# Substitutions in a minibinder against adenine phosphoribosyltransferase

Target, adenine phosphoribosyltransferase: MDLKQYVTTVENWPKEGITFRDITTIMDHGPAYKYATDQIVEYAKELGAEIVVGPEARGFIIGCPVAYALEIGFAPVRKPGKLPRKVISADYGLEYGKDTLTMHNDAIKPGQKVLICDDLLATGGTVEATVRLVEQLGGQVVGCAFLIELLELNGREKLGDLNIKTLIQY

Starting binder: VELTFDEMIEKLIEAEDEEEAKELYREFKEYSSLDDFEREYLEVVFVLVLKALKNGESREALRKSVSNVSHFFPQ

A model of the two together, with the target as the first chain:
């Protein structure tokens, strides 16, 4: 299946001369969403993933179905103040400013094999911070999966030698 | 004088050198009015601006790159 065919283009929105690519049409199209999910499920099986981690909000949409299909758990990563109970934190962002991500301090067991899922690999900052959260808990990131990669931003370079799968490249 | 988000993006695109781009990004990132998508898009535009300035790319090429990525950020 060619997933790019399901990325809807909206000509002249929000204004004339603009072309918008709405990736939500993959998620609301059952066969395309299933196909995308199944590709990540097979990737996760090959890597022996034991839990899925995804940042809010669109990483949940990508990661939760994968966790369900594998009968493994899902742990959310959220901005500060959004998770009850004790959390750990990691800063992320470019050198001129940083933001913070959190996850529960008991979400990952030491040595646990983690798959990270998100919808978009752009600059790589969010996934880099997510990797650091997992590693702070003693987890092992076995792979990172994304629906879309924006190649011009070179986000892969921020991730070093991590195993990365992207389904659609722009 | 408060800038709109579109004015922030335009100023960043028009930065004449890396030092100006960095100062603008540092200032704009701190605006409390920005939502999460706007912050992410601002960061993406900043990375493209720095790349263009470093590589000597034309303003036209930079605007095309910004336009291509804007497709993935609701506005």
């Amino acid at each position: 299946m060619d997933l790019k065919q399901y990325v809807t283009t909206v000509e002249n929105w929000p204004k004339e001369g603009i072309t918008f690519r709405d990736i939500t049409t993959i998620m609301d199209h059952g066969p395309a969403y299933k196909y995308a999910t199944d590709q990540i499920v097979e990737y996760a099986k090959e890597l022996g993933a034991e839990i899925v981690v995804g940042p809010e909000a669109r990483g949940f949409i990508i990661g939760c179905p994968v966790a369900y299909a594998l009968e493994i758990g899902f742990a959310p990563v959220r901005k500060p103040g959004k998770l009850p109970r004790k959390v750990i934190s990691a800063d992320y962002g470019l050198e001129y400013g940083k933001d913070t991500l959190t996850m529960h301090n008991d979400a990952i067991k030491p040595g646990q094999k983690v798959l990270i899922c998100d919808d978009l690999l752009a600059t790589g900052g969010t996934v880099e911070a997510t990797v650091r959260l997992v590693e702070q808990l003693g987890g092992q990131v076995v792979g990172c999966a994304f629906l879309i990669e924006l190649l011009e931003l070179n986000g892969r370079e921020k991730l070093g030698d991590l195993n990365i799968k992207t389904l659609i490249q722009y | 004088v408060e800038l709109t988000f579109d004015e922030m993006i335009e100023k960043l695109i028009e930065a004449e050198d890396e030092e100006e781009a960095k100062e603008l990004y540092r200032e704009f990132k701190e605006y409390s009015s920005l939502d999460d998508f706007e912050r992410e898009y601002l960061e993406v535009v900043f990375v493209l601006v720095l790349k263009a300035l470093k590589n000597g790319e034309s303003r036209e090429a930079l605007r095309k790159s910004v336009s291509n990525v804007s497709h993935f950020f609701p506005q």

All structures and outcomes below are computed from a structural model, so they are plausible predictions that no measurement has confirmed.

## Lys29→Arg + Asp36→Phe

Problem: How do arginine in the binder's helix 2 and phenylalanine in its helix 3 fare against the starting design, the first reference?

Solution: The design scores about level, so the reference stays. Arg29 keeps the salt bridge to target Asp99 and adds a hydrogen bond to the backbone of target Gly97. Phe36 packs against target Lys79, replacing a salt bridge. A gain and a loss may cancel.

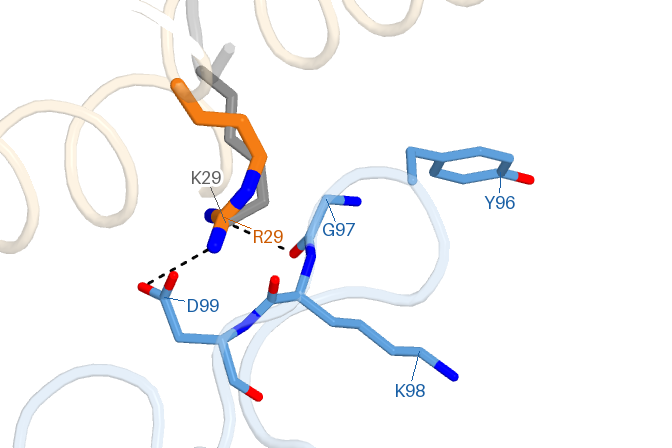
Lys29→Arg, with the old side chain gray, the new one orange, and target residues Tyr96 to Asp99 blue. These views use one predicted model apiece and draw its polar contacts as dashes; a bond that most other predictions lack is treated as absent in the text.

## Lys29→Arg + Val44→Ala

Problem: What if Arg29 comes with a smaller residue in helix 3?

Solution: The predicted effect is positive, and this becomes the reference. Both positions keep their partners, while binder Val69 and Phe73 gain contact with target Leu153 and Leu150, respectively. Ala44, still against Leu153, may let these hydrophobic surfaces settle closer, though it is not tested alone.

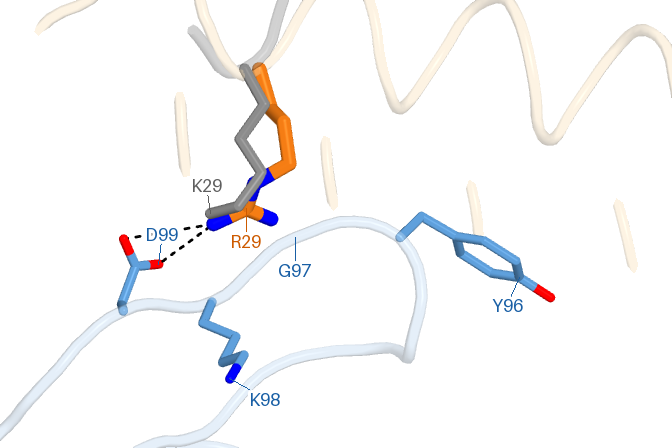
Lys29→Arg beside target Gly97 and Asp99.

## Arg26→Tyr + Phe72→Met

Problem: What follows from adding a ring to helix 2 and removing one from helix 4?

Solution: The design scores below the reference and is dropped. Its placement is uncertain, so its contacts are unknown. Arg26 lay against target Tyr96, and Phe72 among target Arg21, Ile148, Leu150 and Tyr170. Flexible methionine may fill that site less well, but either substitution could be responsible.

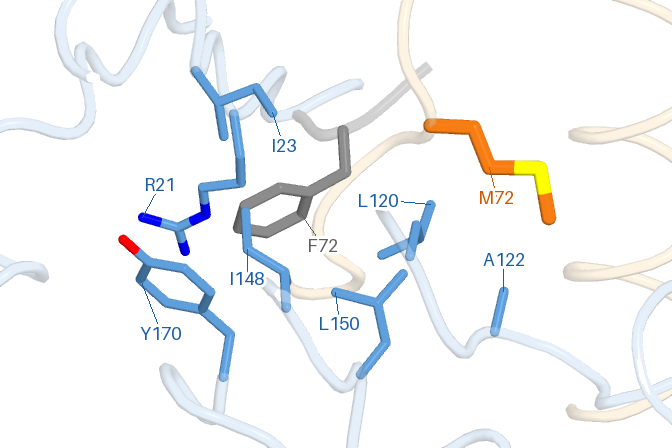
Phe72→Met among target Arg21, Ile148, Leu150 and Tyr170.

## Leu48→Tyr

Problem: How does tyrosine compare with leucine here in helix 3?

Solution: It is predicted to impair binding severely, so leucine stays. Leu48 fits against target Glu152 and Leu153, whereas the variant cannot be placed reliably. The larger, polar-tipped ring probably lacks room.

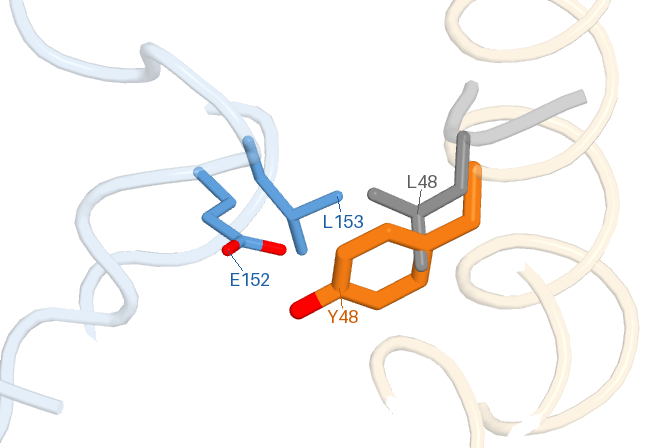
Leu48→Tyr next to target Glu152 and Leu153.

## His71→Glu

Problem: What does an acidic residue do late in helix 4?

Solution: It is predicted to improve binding and joins the reference. Glu71 retains the packing against target Thr19 and Arg21 and the backbone pairing with Arg21. It trades a hydrogen bond to the Thr19 backbone for a salt bridge to Arg21, whose positive guanidinium is a natural partner for a carboxylate.

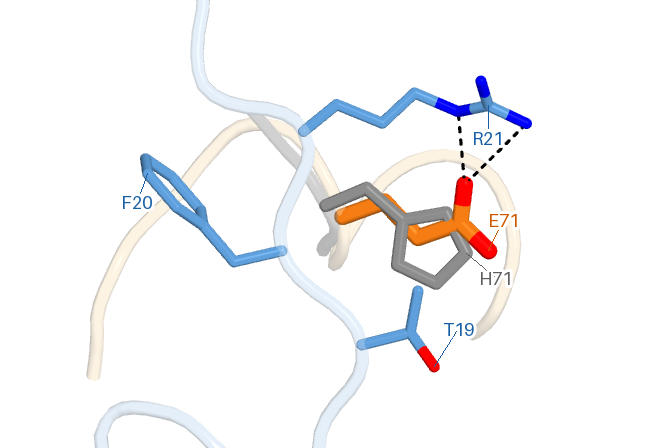
His71→Glu alongside target Thr19, Phe20 and Arg21.

## Tyr25→Met + Phe73→Leu

Problem: What happens when helix 2 and the binder's tail each give up an aromatic ring?

Solution: The design is far inferior by the score and is discarded. Tyr25 rested on target Tyr96 and Phe73 on target Leu120. Broad rings may supply packing that their replacements cannot, but no dependable complex emerges to show which matters.

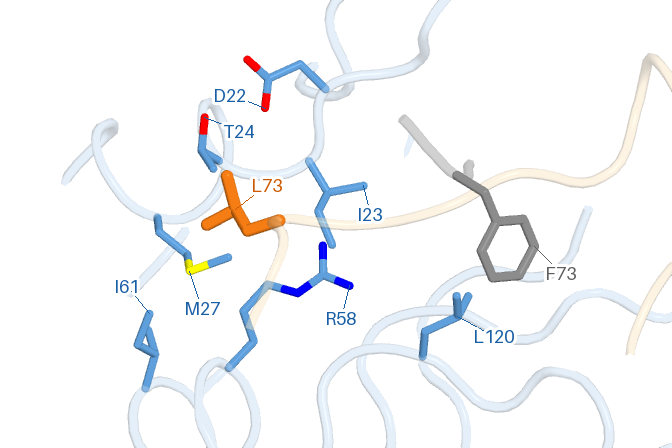
Phe73→Leu, laid onto the reference pose, near target Ile23, Arg58 and Leu120.

## Glu38→Gln + Ser70→Gly

Problem: What comes of neutralizing a charge in helix 3 and placing glycine in helix 4?

Solution: The pair is expected to help, and both are carried forward. Neither position holds a steady contact with the target before or after, so contacts do not explain the gain.

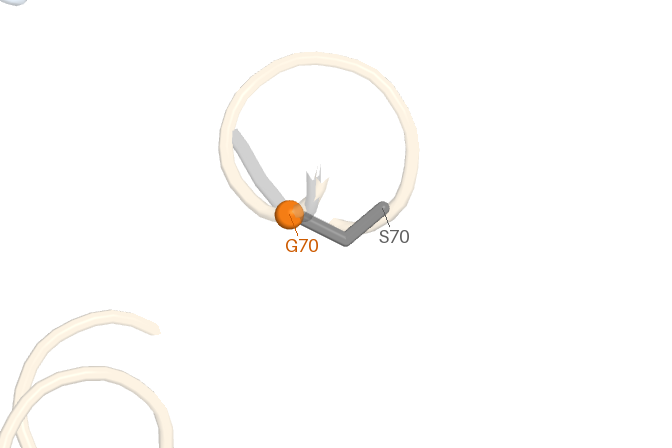
Ser70→Gly, with no target residue close enough to draw.

## Phe37→Asp + Asn68→Arg

Problem: How do an acid in helix 3 and a base in helix 4 fare together?

Solution: This design scores above the reference and replaces it. Asn68 only grazed target Glu152, but the longer, positive Arg68 forms a salt bridge with it. Asp37 largely gives up phenylalanine's contact with target Arg58. Elsewhere, packing is gained at target Tyr96 and Leu150 and lost at Leu94. The new bridge is a plausible cause, though it is not isolated.

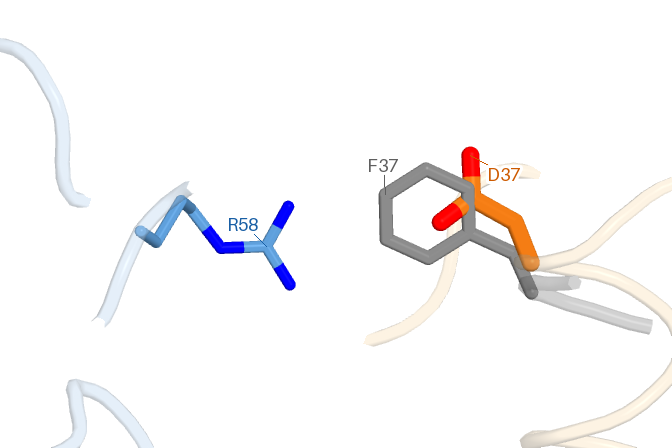
Phe37→Asp near target Arg58.

## Lys22→Arg + Glu71→Tyr

Problem: What is the effect of arginine in helix 2 with tyrosine in helix 4?

Solution: The predicted effect is strongly negative, and neither is kept. Tyr71 loses the salt bridge to target Arg21 and leans on target Phe20. Residue 22 leaves target Tyr96 to pair with target Glu95, and the binder shifts, breaking the bridge from its Asp6 to target Lys15. The new contacts apparently fail to compensate.

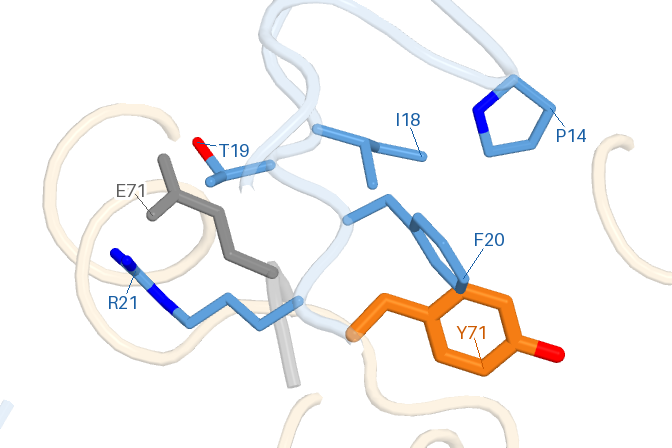
Glu71→Tyr beside target Thr19, Phe20 and Arg21.

## Glu43→Arg + Glu71→Tyr

Problem: What if Tyr71 instead accompanies a charge reversal in helix 3?

Solution: The design scores far below the reference, which stands. Arg43 still meets target Thr123 and reaches target Tyr92 and Asp99, but the binder shifts. Tyr71 scarcely contacts the target strand that Glu71 held, and binder Glu40 approaches the like-charged Asp99. Two poor results cast suspicion on Tyr71, although neither tests it alone.

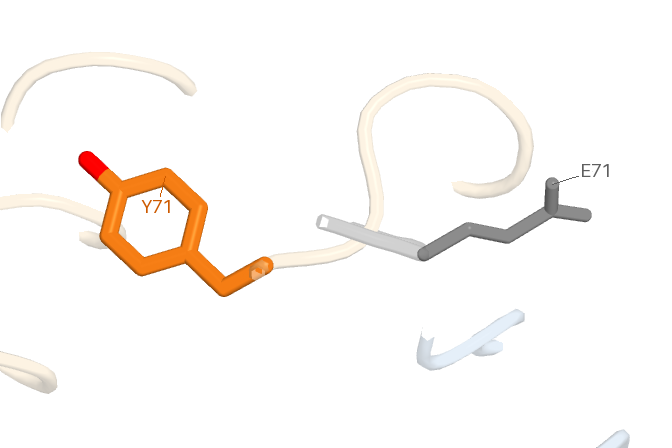
Glu71→Tyr, with the old binder laid onto the new pose and no target residue near enough to draw.

## Ile9→Val + Glu71→Gln

Problem: How does a neutral amide at position 71 do, alongside a smaller residue in helix 1?

Solution: The predicted effect is neutral, and the reference is retained. Position 9 has no lasting target contact. Gln71 preserves glutamate's packing and backbone pairing, with a hydrogen bond to target Arg21 replacing the salt bridge. Shape and polarity may therefore matter more than charge.

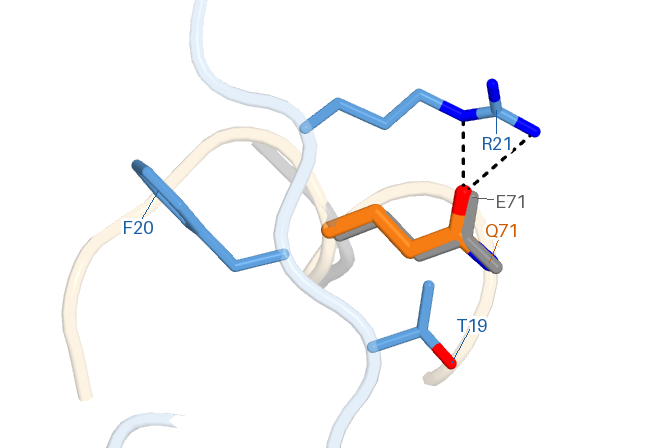
Glu71→Gln against target Thr19, Phe20 and Arg21.

## Arg68→Asn + Glu71→Val

Problem: What happens when both these helix 4 residues become shorter and uncharged?

Solution: This is expected to hurt greatly, so both are rejected. The salt bridges to target Glu152 and Arg21 disappear. Val71 packs against target Arg21 and Leu150, while binder Phe72 and Phe73 lose Leu150. Lost polar contacts and disturbed aromatic packing may both contribute.

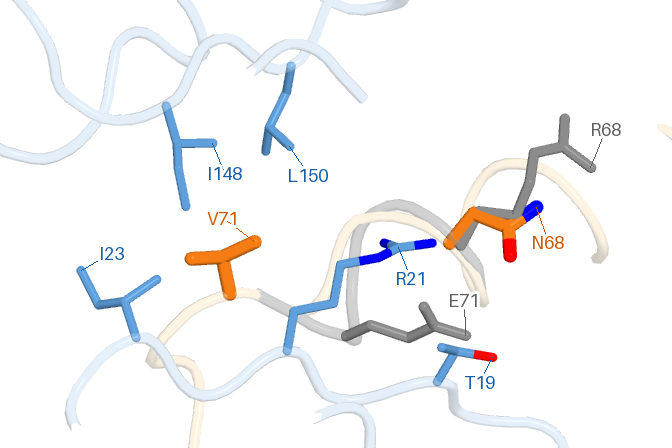
Arg68→Asn + Glu71→Val, with the old binder laid onto the new pose, near target Thr19, Arg21 and Leu150.

## Asp37→Tyr + Glu71→His

Problem: What does restoring His71 do when helix 3 also gains a tyrosine?

Solution: The design is inferior by the score and is set aside. Either residue at 37 merely brushes target Arg58. His71 swaps the salt bridge to target Arg21 for a hydrogen bond. Glutamine does likewise without evident cost, so histidine's ring may fit less well, or Tyr37 may contribute.

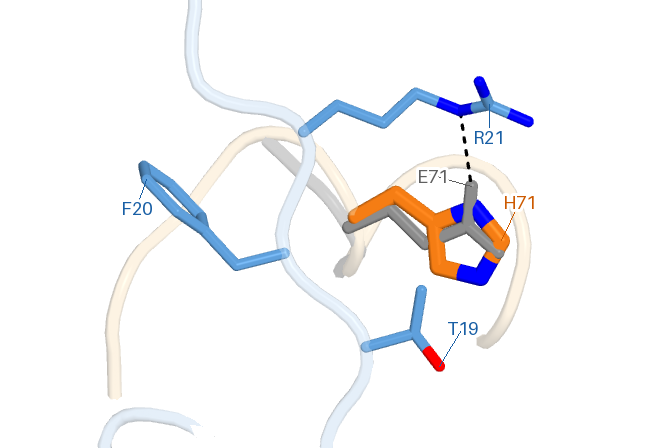
Glu71→His next to target Thr19, Phe20 and Arg21.

## Leu3→Tyr + Leu50→Met

Problem: What comes of replacing leucines near the binder's N-terminus and in helix 3?

Solution: Predicted binding is essentially unchanged, and the reference stays. Neither new residue steadily engages the target, and Leu50 only skimmed target Tyr96. Packing gained at target Leu94 may offset packing lost at target Gly97.

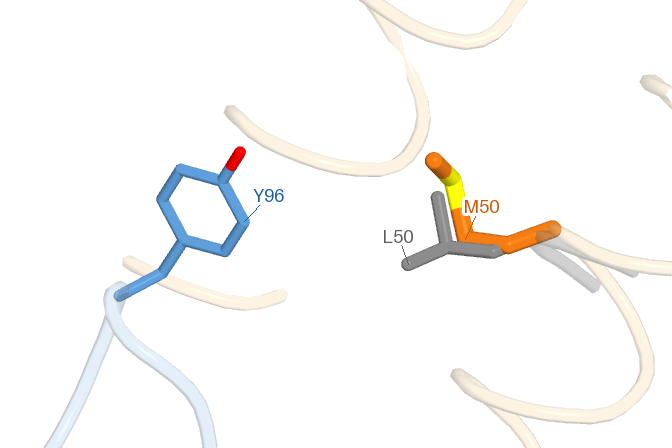
Leu50→Met near target Tyr96.

## Val1→Gln + Glu30→Asp

Problem: How do a polar first residue and a shorter acid in helix 2 fare?

Solution: The design is superior by the score and becomes the reference. Neither position contacts the target steadily, so any influence seems indirect. Binder Lys22 and Tyr25 move from target Tyr96 to Glu95, and Tyr25 also meets target Leu94. The contacts do not reveal why.

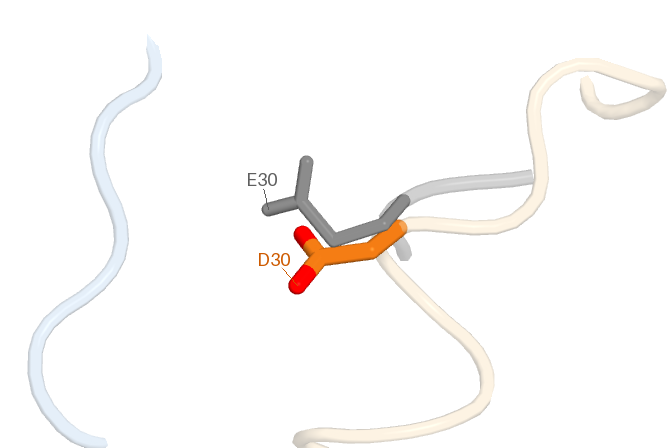
Glu30→Asp, with no target residue within drawing range.

## Arg29→Tyr + Glu43→Leu

Problem: What if these charged residues in helices 2 and 3 become more hydrophobic?

Solution: The pair is predicted to impair binding and is not adopted. Arg29 was hydrogen-bonded to the backbone of target Leu94, Glu95 and Tyr96, and Glu43 to target Thr123 and the Leu94 backbone. Their replacements offer only packing, Tyr29 on target Gly97 and Lys98, and Leu43 on Leu94 and Thr123. These target loops seem to prefer partners that also satisfy their polar groups.

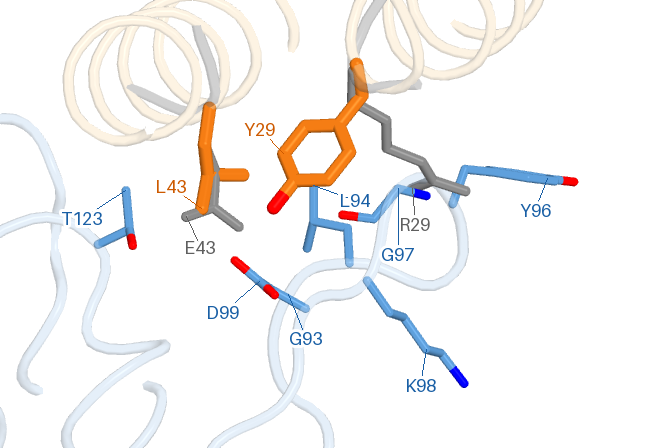
Arg29→Tyr + Glu43→Leu around target Leu94, Gly97, Lys98 and Thr123.

## Asp36→Lys + Ser65→His

Problem: What results from a charge reversal in helix 3 plus a larger polar residue in helix 4?

Solution: The predicted effect is negative, leaving the reference in place. His65 keeps serine's hydrogen bond to target Glu152 and adds packing. Lys36 replaces the salt bridge to target Lys79 with contact between like charges. Since the Phe36 design loses that bridge without net cost, repulsion may matter more than the missing bridge, though His65 could share responsibility.

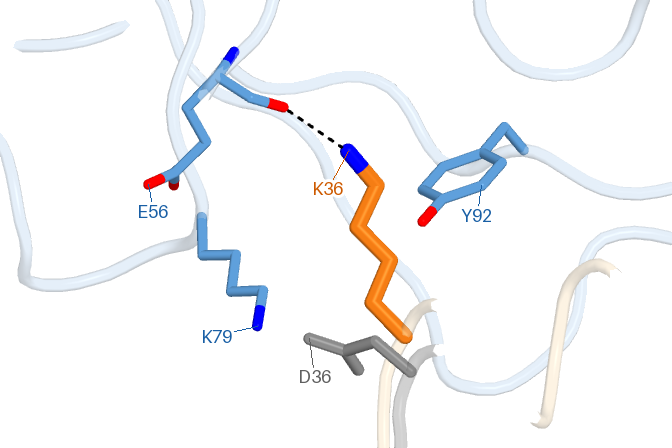
Asp36→Lys among target Glu56, Lys79 and Tyr92.

## Val47→Ala

Problem: What does trimming this helix 3 valine do?

Solution: It is expected to hurt, so valine remains. Val47 nestles against target Thr123 and Leu153, which alanine hardly reaches, and helix 2 also loses packing at target Leu94 and Glu95. Unlike position 44, this site appears to need valine's bulk.

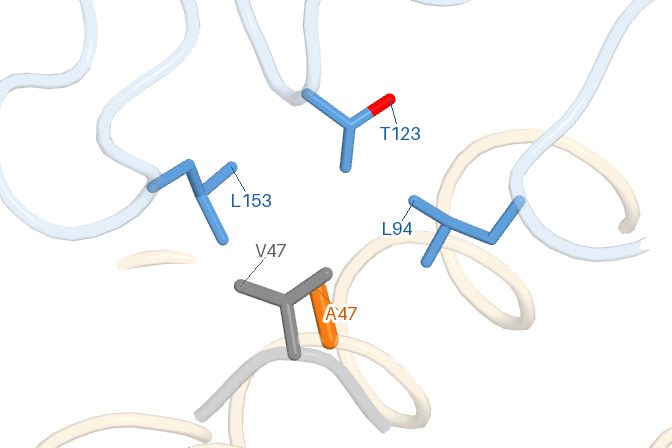
Val47→Ala facing target Leu94, Thr123 and Leu153.

## The final design and what the target wants

The best design, scoring far above the start, carries Val1→Gln + Lys29→Arg + Glu30→Asp + Phe37→Asp + Glu38→Gln + Val44→Ala + Asn68→Arg + Ser70→Gly + His71→Glu.

Final binder: QELTFDEMIEKLIEAEDEEEAKELYREFRDYSSLDDDQREYLEAVFVLVLKALKNGESREALRKSVSRVGEFFPQ

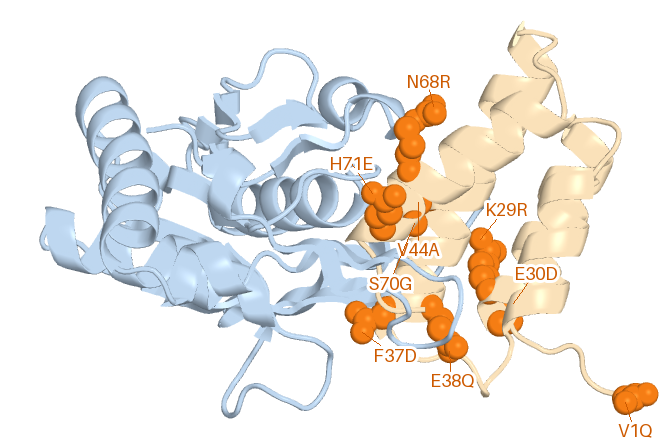
The final complex, with the target pale blue, the binder pale orange, and side chains that differ from the start as orange spheres.

The predictions favor closely sized hydrophobic residues around target Leu153, namely binder Ala44, Val47, Leu48 and Val69. They also favor keeping the binder's rings: Phe72 against target Ile148, Leu150 and Tyr170, Phe73 against target Leu120 and Leu150, and Tyr25 against target Leu94 and Glu95.

Around this packing, they favor matched polar partners. Binder position 71 suits glutamate or glutamine facing target Arg21. Binder Arg68 and Asp36 complement target Glu152 and Lys79, while binder Arg29 and Glu43 hydrogen-bond to the target loop around Leu94.

The predictions most directly disfavor tyrosine at binder position 48 and alanine at 47. Paired substitutions also argue, less certainly, against rings or valine at 71, lysine at 36, removing the interface rings at 25, 72 and 73, and trading the hydrogen bonds at 29 and 43 for packing alone.